# A nanobody against a bacterial GNAT acetyltransferase domain

A phenylalanine in one of the target's helices lay against consecutive leucines of the starting nanobody's CDR3 loop, with charged and polar side chains nearby. The target was a bacterial acetyltransferase (GNAT) domain-containing protein. Every structure and outcome here was computed, each effect being judged from a predicted model of the interface, with nothing measured.

Target sequence: MLFRRNRVEYSDGVIDLIPIHIGVLNRELALGHEQIWKITIHDQKQEIGQISYRDGEGRNVYYFGHIGYHIDPLYRGKHYAYRACRLLAREIRLSGKSSVVITCDPDNEASRKTCIKLGCFFERIADVPEDIYSRFEISHTKCRYIWHVESTDER

Starting nanobody: QVQLVESGGGLVQAGGSLRLSCAASGRTFSSYPMGWFRQAQGKEREFVATITPGSGTTYYTNSVKGRFTISRDDATNTVYLQMNSLKPEDTAIYYCAASLLLFLLKPGSRFAYDYWGQGTQVTVSS

Predicted starting complex, target first:
């Protein structure tokens, strides 16, 4: 059994990422290994959201993306999702990727703003195939943003 | 490993009430969405309700809005479903579920949930 040593807490002094899961989730989604962190205000116990990173490269990842996040409504509008994404740059590079995909529904203004703030390249709005949106009950279209994480750390 | 165990099901007259409980063990679920699904005989499992961690935002399928209330007690690692004004069409096996795929899928998708209980029968007689 391989002991994993990259289950690390991250912090930028404003928020903390505390790991809560590593492994393969829901094999039908075929998204690869997923890592999930809860997001807290720095040095507080109250969870304000979660962020996930998955390393898969299969067909479903095209529409689900490599990164997902949620910020509880009471804590939105304070750039916490942006900060959480930036804290993951090291994990993404350690997994061997220089860029990753973030997807969101086209009407998700907050997520689109986060992607713009990260400096993502807006690739397209993709139609989701019927076998995917019917089976998993997701939106018929997804915005695809490409985040180039290697350029983020040089500053 | 994680276990979810439902209780509180039974036979009840139309218009009556039941309260379902789901006790979780093997880990604390205070950081996870938890929900209820149901499956009537001969039908597909359908979403009933879910409650998020933190703020406790709730989602319900339309047919139960105003009648059912989901709640959680993180101190006892338990989720509840208060079912009021029960109708014969509420007859089903009710399943507790927990999600690690937070916000990747809609709360109503069964694929959003990674852990499932064994179910508890609710029968509403007319």

Numbering runs sequentially along each chain, without an antibody scheme. Mutations always belong to the binder. Each design was built on and compared with the baseline, the best design up to that point.

## The CDR3 flank and the CDR1 edge

The first design combined F111Y and D114Q, and predicted affinity increased. Tyr111 kept the old ring's packing against the target's Glu28, Arg135 and Phe136 and added a hydrogen bond to Glu28. Gln114 rested on target Leu25, which the aspartate had only grazed, so the uncharged amide may have suited that nonpolar neighbour. Both mutations entered the baseline.

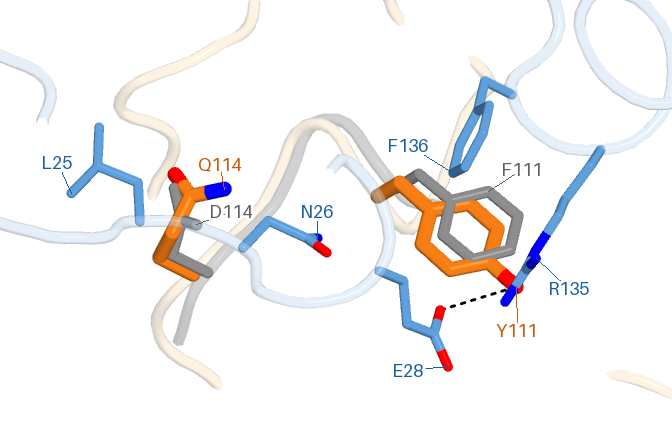
F111Y and D114Q beside target Leu25, Glu28, Arg135 and Phe136, with old side chains in gray, new ones in orange and target residues in blue. Here and below, any dashes link polar atoms that lie close in one sampled model; the discussion ignores those that don't recur across predictions.

With S31T, T52L, F103G and G108S, the next design outperformed the baseline in silico. Thr31 exchanged serine's hydrogen bonds to target Glu47 and Gln50 for packing on Lys38, while Leu52 came just within reach of the target's His70. Gly103 gave up the ring's packing on Gln50 and His70, and position 108 remained marginal. Elsewhere, binder Ser55 gained a hydrogen bond to target Asp72. Better seating of CDR2 may have helped, though no mutation could be credited alone. All four were kept.

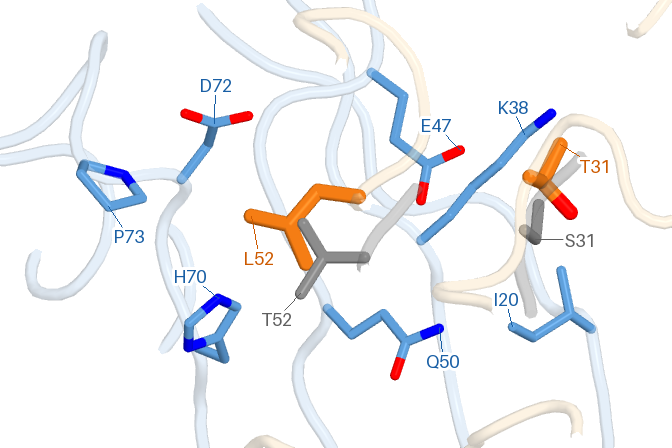
S31T and T52L with target Lys38, Glu47, Gln50 and His70.

T31S and P33A gave a design expected to be a stronger binder, and it became the baseline. The restored Ser31 again hydrogen-bonded to target Glu47 and, through its backbone, to Gln50. Ala33 made no lasting contact, so any benefit from replacing proline was probably indirect.

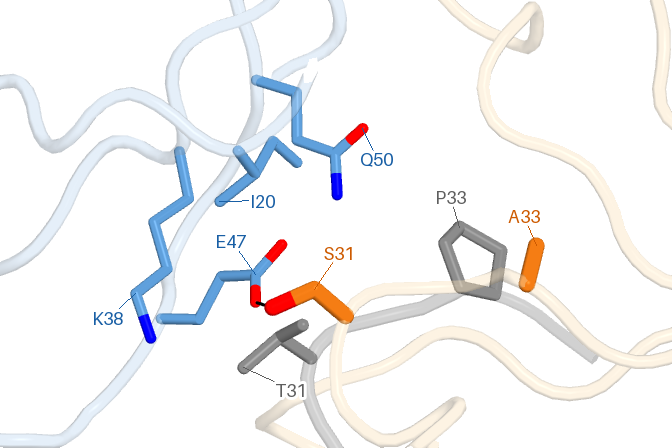
T31S and P33A near target Lys38, Glu47 and Gln50.

## Around the target's Phe64 and Phe136

A design carrying S31T, S99G, L104D and A112R scored below the baseline and was dropped. Leu104 had packed on target Arg54 and Phe64; Asp104 stayed against Phe64 and formed a salt bridge with Arg54. Thr31 lost the bond to target Glu47, while Gly99 and Arg112 stayed clear of the target. The salt bridge may not have repaid the cost of stripping water from a carboxylate beside an aromatic ring.

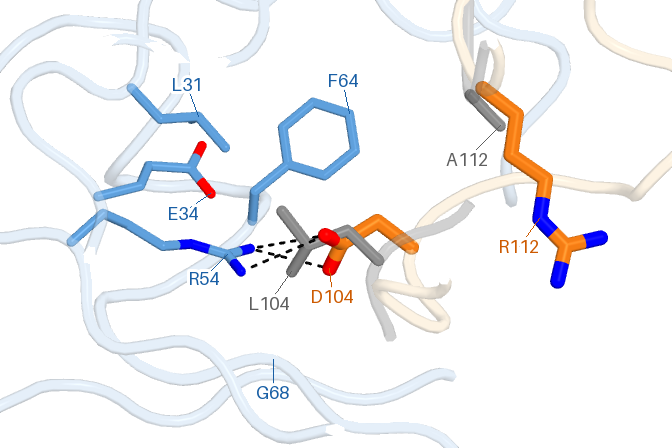
L104D and A112R, with target Glu34, Arg54 and Phe64.

After T28D and L104N, predicted affinity decreased sharply, and neither was retained. Asn104 lost leucine's packing and only brushed the target's Thr103, Ile138 and Lys142. Asp28 reached target Ile20, placing a charge against a hydrocarbon side chain, and binder Arg27 came near the like-charged target Arg7. Trouble at either end of the interface could have been responsible.

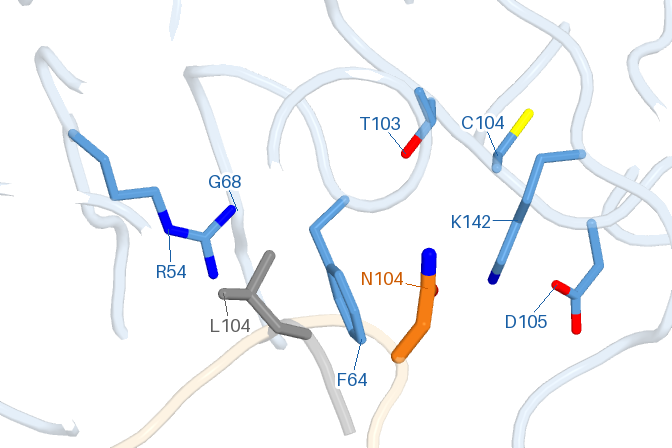
L104N among target Arg54, Phe64, Thr103 and Lys142.

The L105P and S109I design underperformed badly in silico and was discarded. Leu105 had packed against target Leu29 and Phe64, whereas proline made no stable contact. Ile109 lay against the target's Phe136 and Glu137 but lacked the hydroxyl that had bonded to the Phe136 backbone. Lost hydrophobic contact, a constrained loop and the missing bond were all plausible costs.

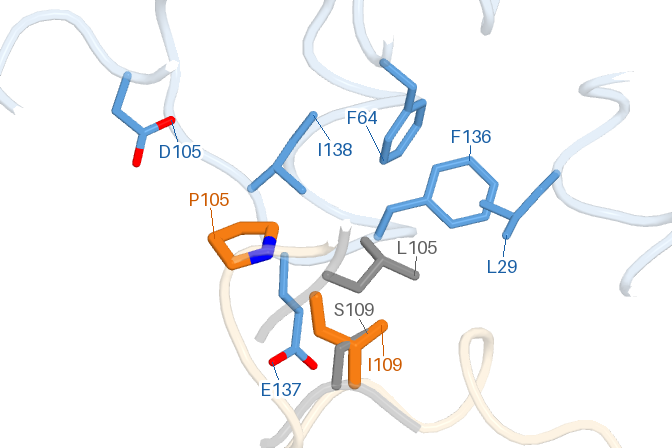
L105P and S109I beside target Leu29, Phe64, Phe136 and Glu137.

S31D with Y111A left predicted affinity essentially unchanged, and the baseline stood. Asp31 gained a salt bridge to target Lys38 but sat near the similarly charged Glu47. Ala111 lost packing on target Glu28 and Arg135, yet retained the Phe136 contact and its backbone bond to Asn26. Binder Arg110 also paired with target Glu137, so the ring was either dispensable or compensated for.

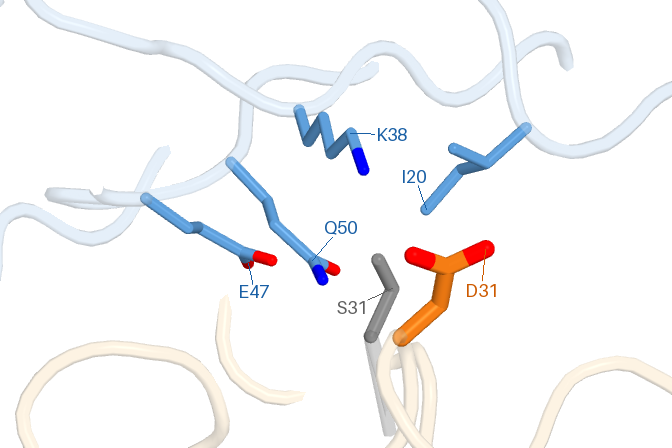
S31D with target Ile20, Lys38, Glu47 and Gln50.

Y59F, L101I, L104Q and Y111D together produced what was expected to be a weaker binder, which was set aside. Gln104 kept leucine's contact with target Phe64 and hydrogen-bonded to its backbone, to Thr103 and to Lys142. Asp111 replaced ring packing on target Arg135 with a salt bridge. Ile101 left target Leu25 and made a backbone bond to Gln50, and Phe59 lost tyrosine's faint contacts. The new polar bonds apparently failed to offset the lost packing.

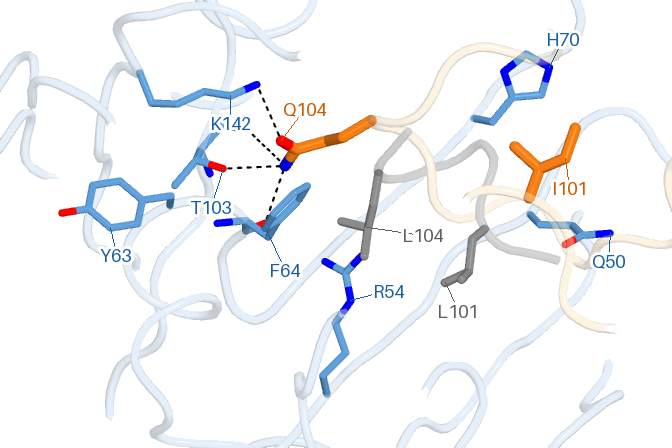
L104Q and L101I near target Gln50, Phe64, Thr103 and Lys142.

The design with S31T and Y111F scored level with the baseline and was not adopted. Phe111 reproduced tyrosine's contacts with the target's Asn26, Glu28, Arg135 and Phe136. Thr31 traded the bond to target Glu47 for packing on Ile20. Neither the tyrosine hydroxyl nor the Glu47 bond appeared essential.

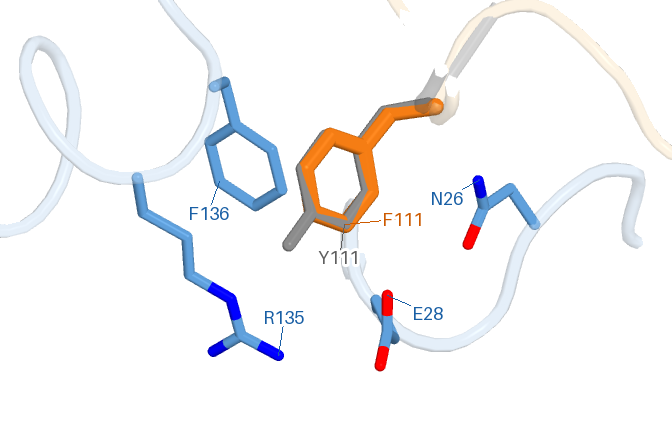
Y111F against target Asn26, Glu28, Arg135 and Phe136.

## The target's strands and the centre of CDR3

G54H, Y59F, G103F and L105I lowered predicted affinity, leaving the baseline in place. His54 hydrogen-bonded to target Glu47, and Phe103 packed on target Ser52, Gly68, Tyr69 and His70, both going well beyond the glycines they replaced. Ile105 kept leucine's partners and added target Phe136, while Phe59 again made no contact. However, binder Ser55 and Thr57 lost their bonds to target Asp72, suggesting that added bulk had displaced CDR2.

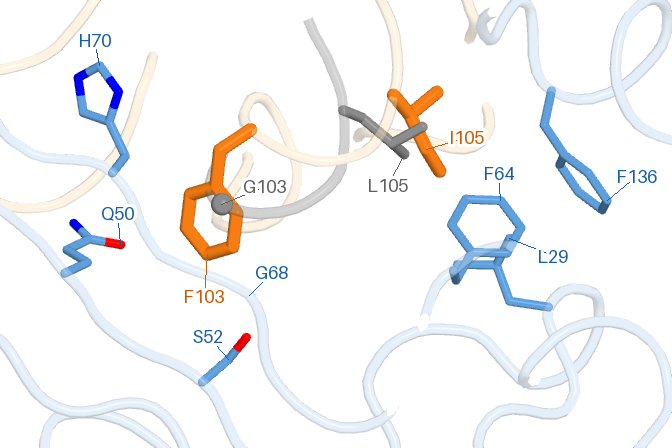
L105I and G103F with target Leu29, Ser52, Phe64, His70 and Phe136.

A design with S99G, L102D, L104N and P107L scored above the baseline and replaced it. Where Leu102 had only skimmed target His70, Asp102 formed a salt bridge with Arg54, despite the nearby Glu34. Asn104 gave up leucine's packing on Arg54 but stayed on target Phe64, hydrogen-bonding to the Phe64 and Thr103 backbones and to the Thr103 and Lys142 side chains. Gly99 and Leu107 made no steady contact. L104N had lacked these bonds when paired with T28D, so its fit seemed to depend on context, perhaps on Asp102 anchoring the loop.

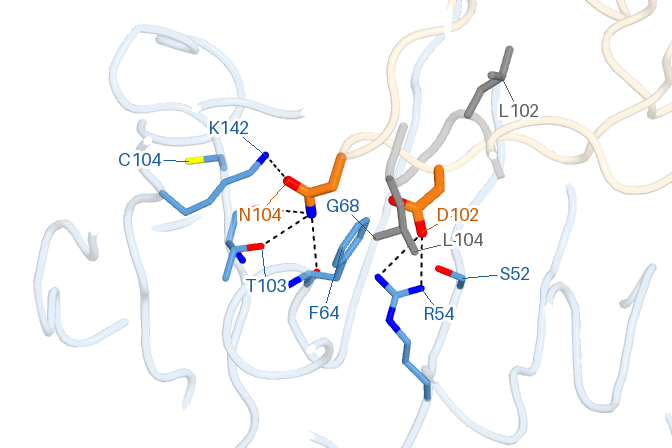
L104N and L102D among target Arg54, Phe64, Thr103 and Lys142.

## The surrounding loop contacts

With R27N, S55A, L101G and Y113D, the design was expected to be a much weaker binder and was rejected. Gly101 lost leucine's packing on target Gln50 and His70 and its backbone bond to Gln50. Ala55 could bond to target Asp72 only through its backbone, and Asn27 lost a marginal contact with target Ile20. Asp113 gained a salt bridge to the target's Arg27, which apparently could not make up for the losses.

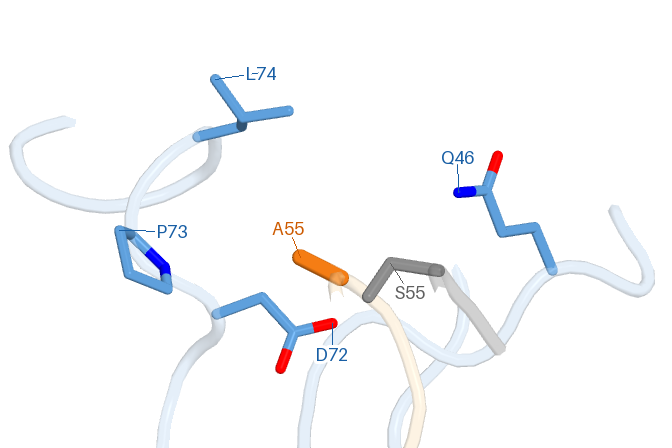
S55A beside target Asp72, Pro73 and Leu74.

Y59V, L100Q, S108D and Y113R scored far below the baseline and were abandoned. The complex could not be modelled reliably, so the new contacts were unknown. Leu100 had packed on the target's Ile20, His21 and Ile36, while the other replaced residues were peripheral. Putting a polar glutamine on that largely hydrophobic patch was a plausible but unproven cause.

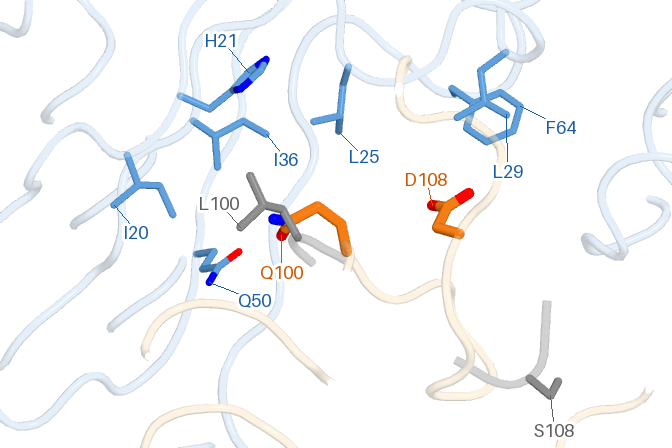
L100Q and S108D laid onto the baseline's pose, with target Ile20, His21, Leu25 and Ile36.

For S30Q and K106N, predicted affinity decreased steeply, again without a trustworthy binding geometry, and the baseline was retained. Ser30 and Lys106 had made only glancing contact with target Glu47 and Glu137, respectively. Those contacts did not explain so large an effect.

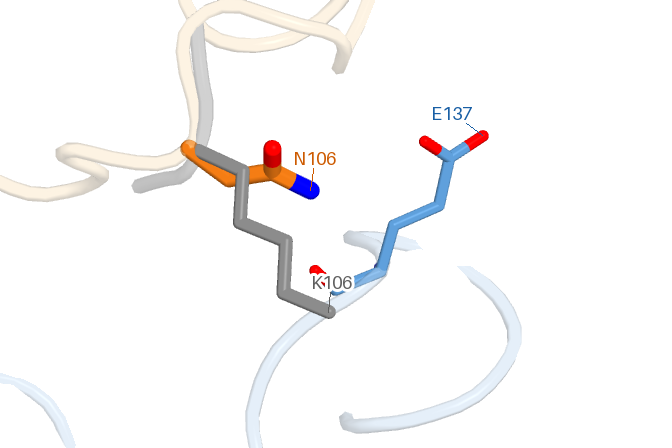
K106N laid onto the baseline's pose, near target Glu137.

S31D and N104G performed about as well as the baseline in silico and were not carried forward. Asp31 again paired with target Lys38 while lying close to Glu47. Gly104 lost asparagine's hydrogen bonds and its packing on target Phe64. Since S31D had also appeared in an earlier neutral design, it may have masked a loss both times; alternatively, the asparagine's bonds contributed little.

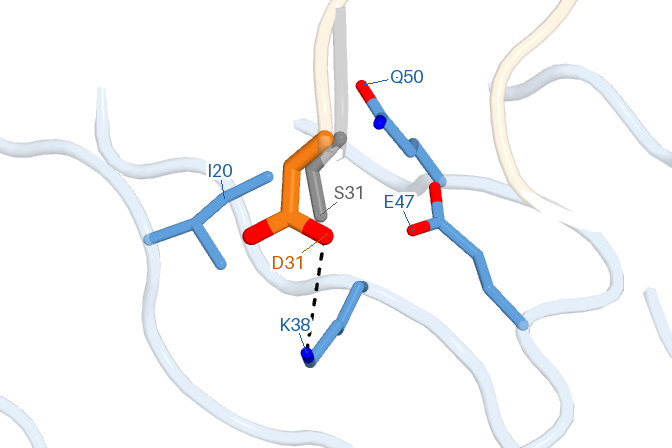
S31D near target Ile20, Lys38, Glu47 and Gln50.

The L52K and Q114M design underperformed in silico and was not kept. Lys52 replaced leucine's packing on target His70 with a hydrogen bond, and Met114 added target His21 to the existing Leu25 contact. Meanwhile, binder Asn104 and Ser109 lost their bonds to the backbones of target Thr103 and Phe136, hinting at a shift in CDR3.

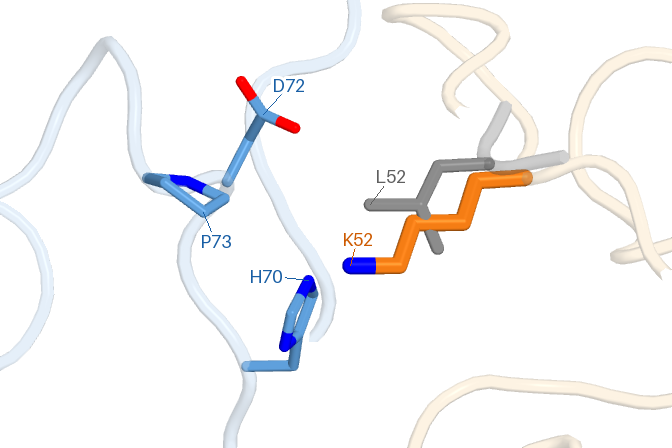
L52K beside target His70, Asp72 and Pro73.

## What the predictions favored

The best design overall was the baseline formed by adding S99G, L102D, L104N and P107L. It scored far above the starting nanobody, with a confidently predicted interface.

Final nanobody: QVQLVESGGGLVQAGGSLRLSCAASGRTFSSYAMGWFRQAQGKEREFVATILPGSGTTYYTNSVKGRFTISRDDATNTVYLQMNSLKPEDTAIYYCAAGLLDGNLKLSSRYAYQYWGQGTQVTVSS

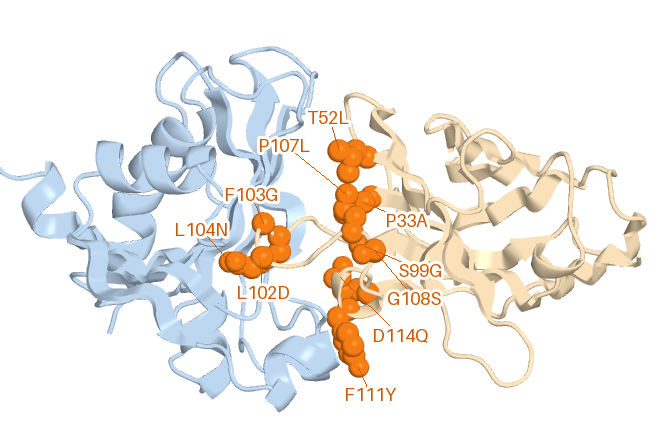
The whole final complex, with the target in pale blue, the binder in pale orange and side chains that differ from the start as orange spheres.

Since mutations always came in groups, preferences at single positions remained inferences. The predictions favored leucines in CDR3: Leu100 on the target's Ile20, His21 and Ile36, Leu101 on Gln50 and His70, and Leu105 on Leu29 and Phe64. Between them, they favored an acidic Asp102 facing target Arg54 and a small Gly103, whose backbone bonded to that of target Tyr69. Asn104 fitted beside target Phe64, Thr103 and Lys142 in this setting, although glycine was tolerated alongside S31D.

Around this core, the favored arrangement placed Leu52 on target His70, with the hydroxyls of Ser55 and Ser109 bonding to target Asp72 and the Phe136 backbone. Position 31 accepted serine, threonine or aspartate, and position 111 either aromatic ring, or even alanine alongside S31D.

The predictions disfavored designs that stripped the hydrophobic side chains at 100, 101 or 105, added bulk at 54 and 103, or altered Ser30 and Lys106 together. Extra salt bridges and hydrogen bonds were no assurance of higher predicted affinity when established packing was lost.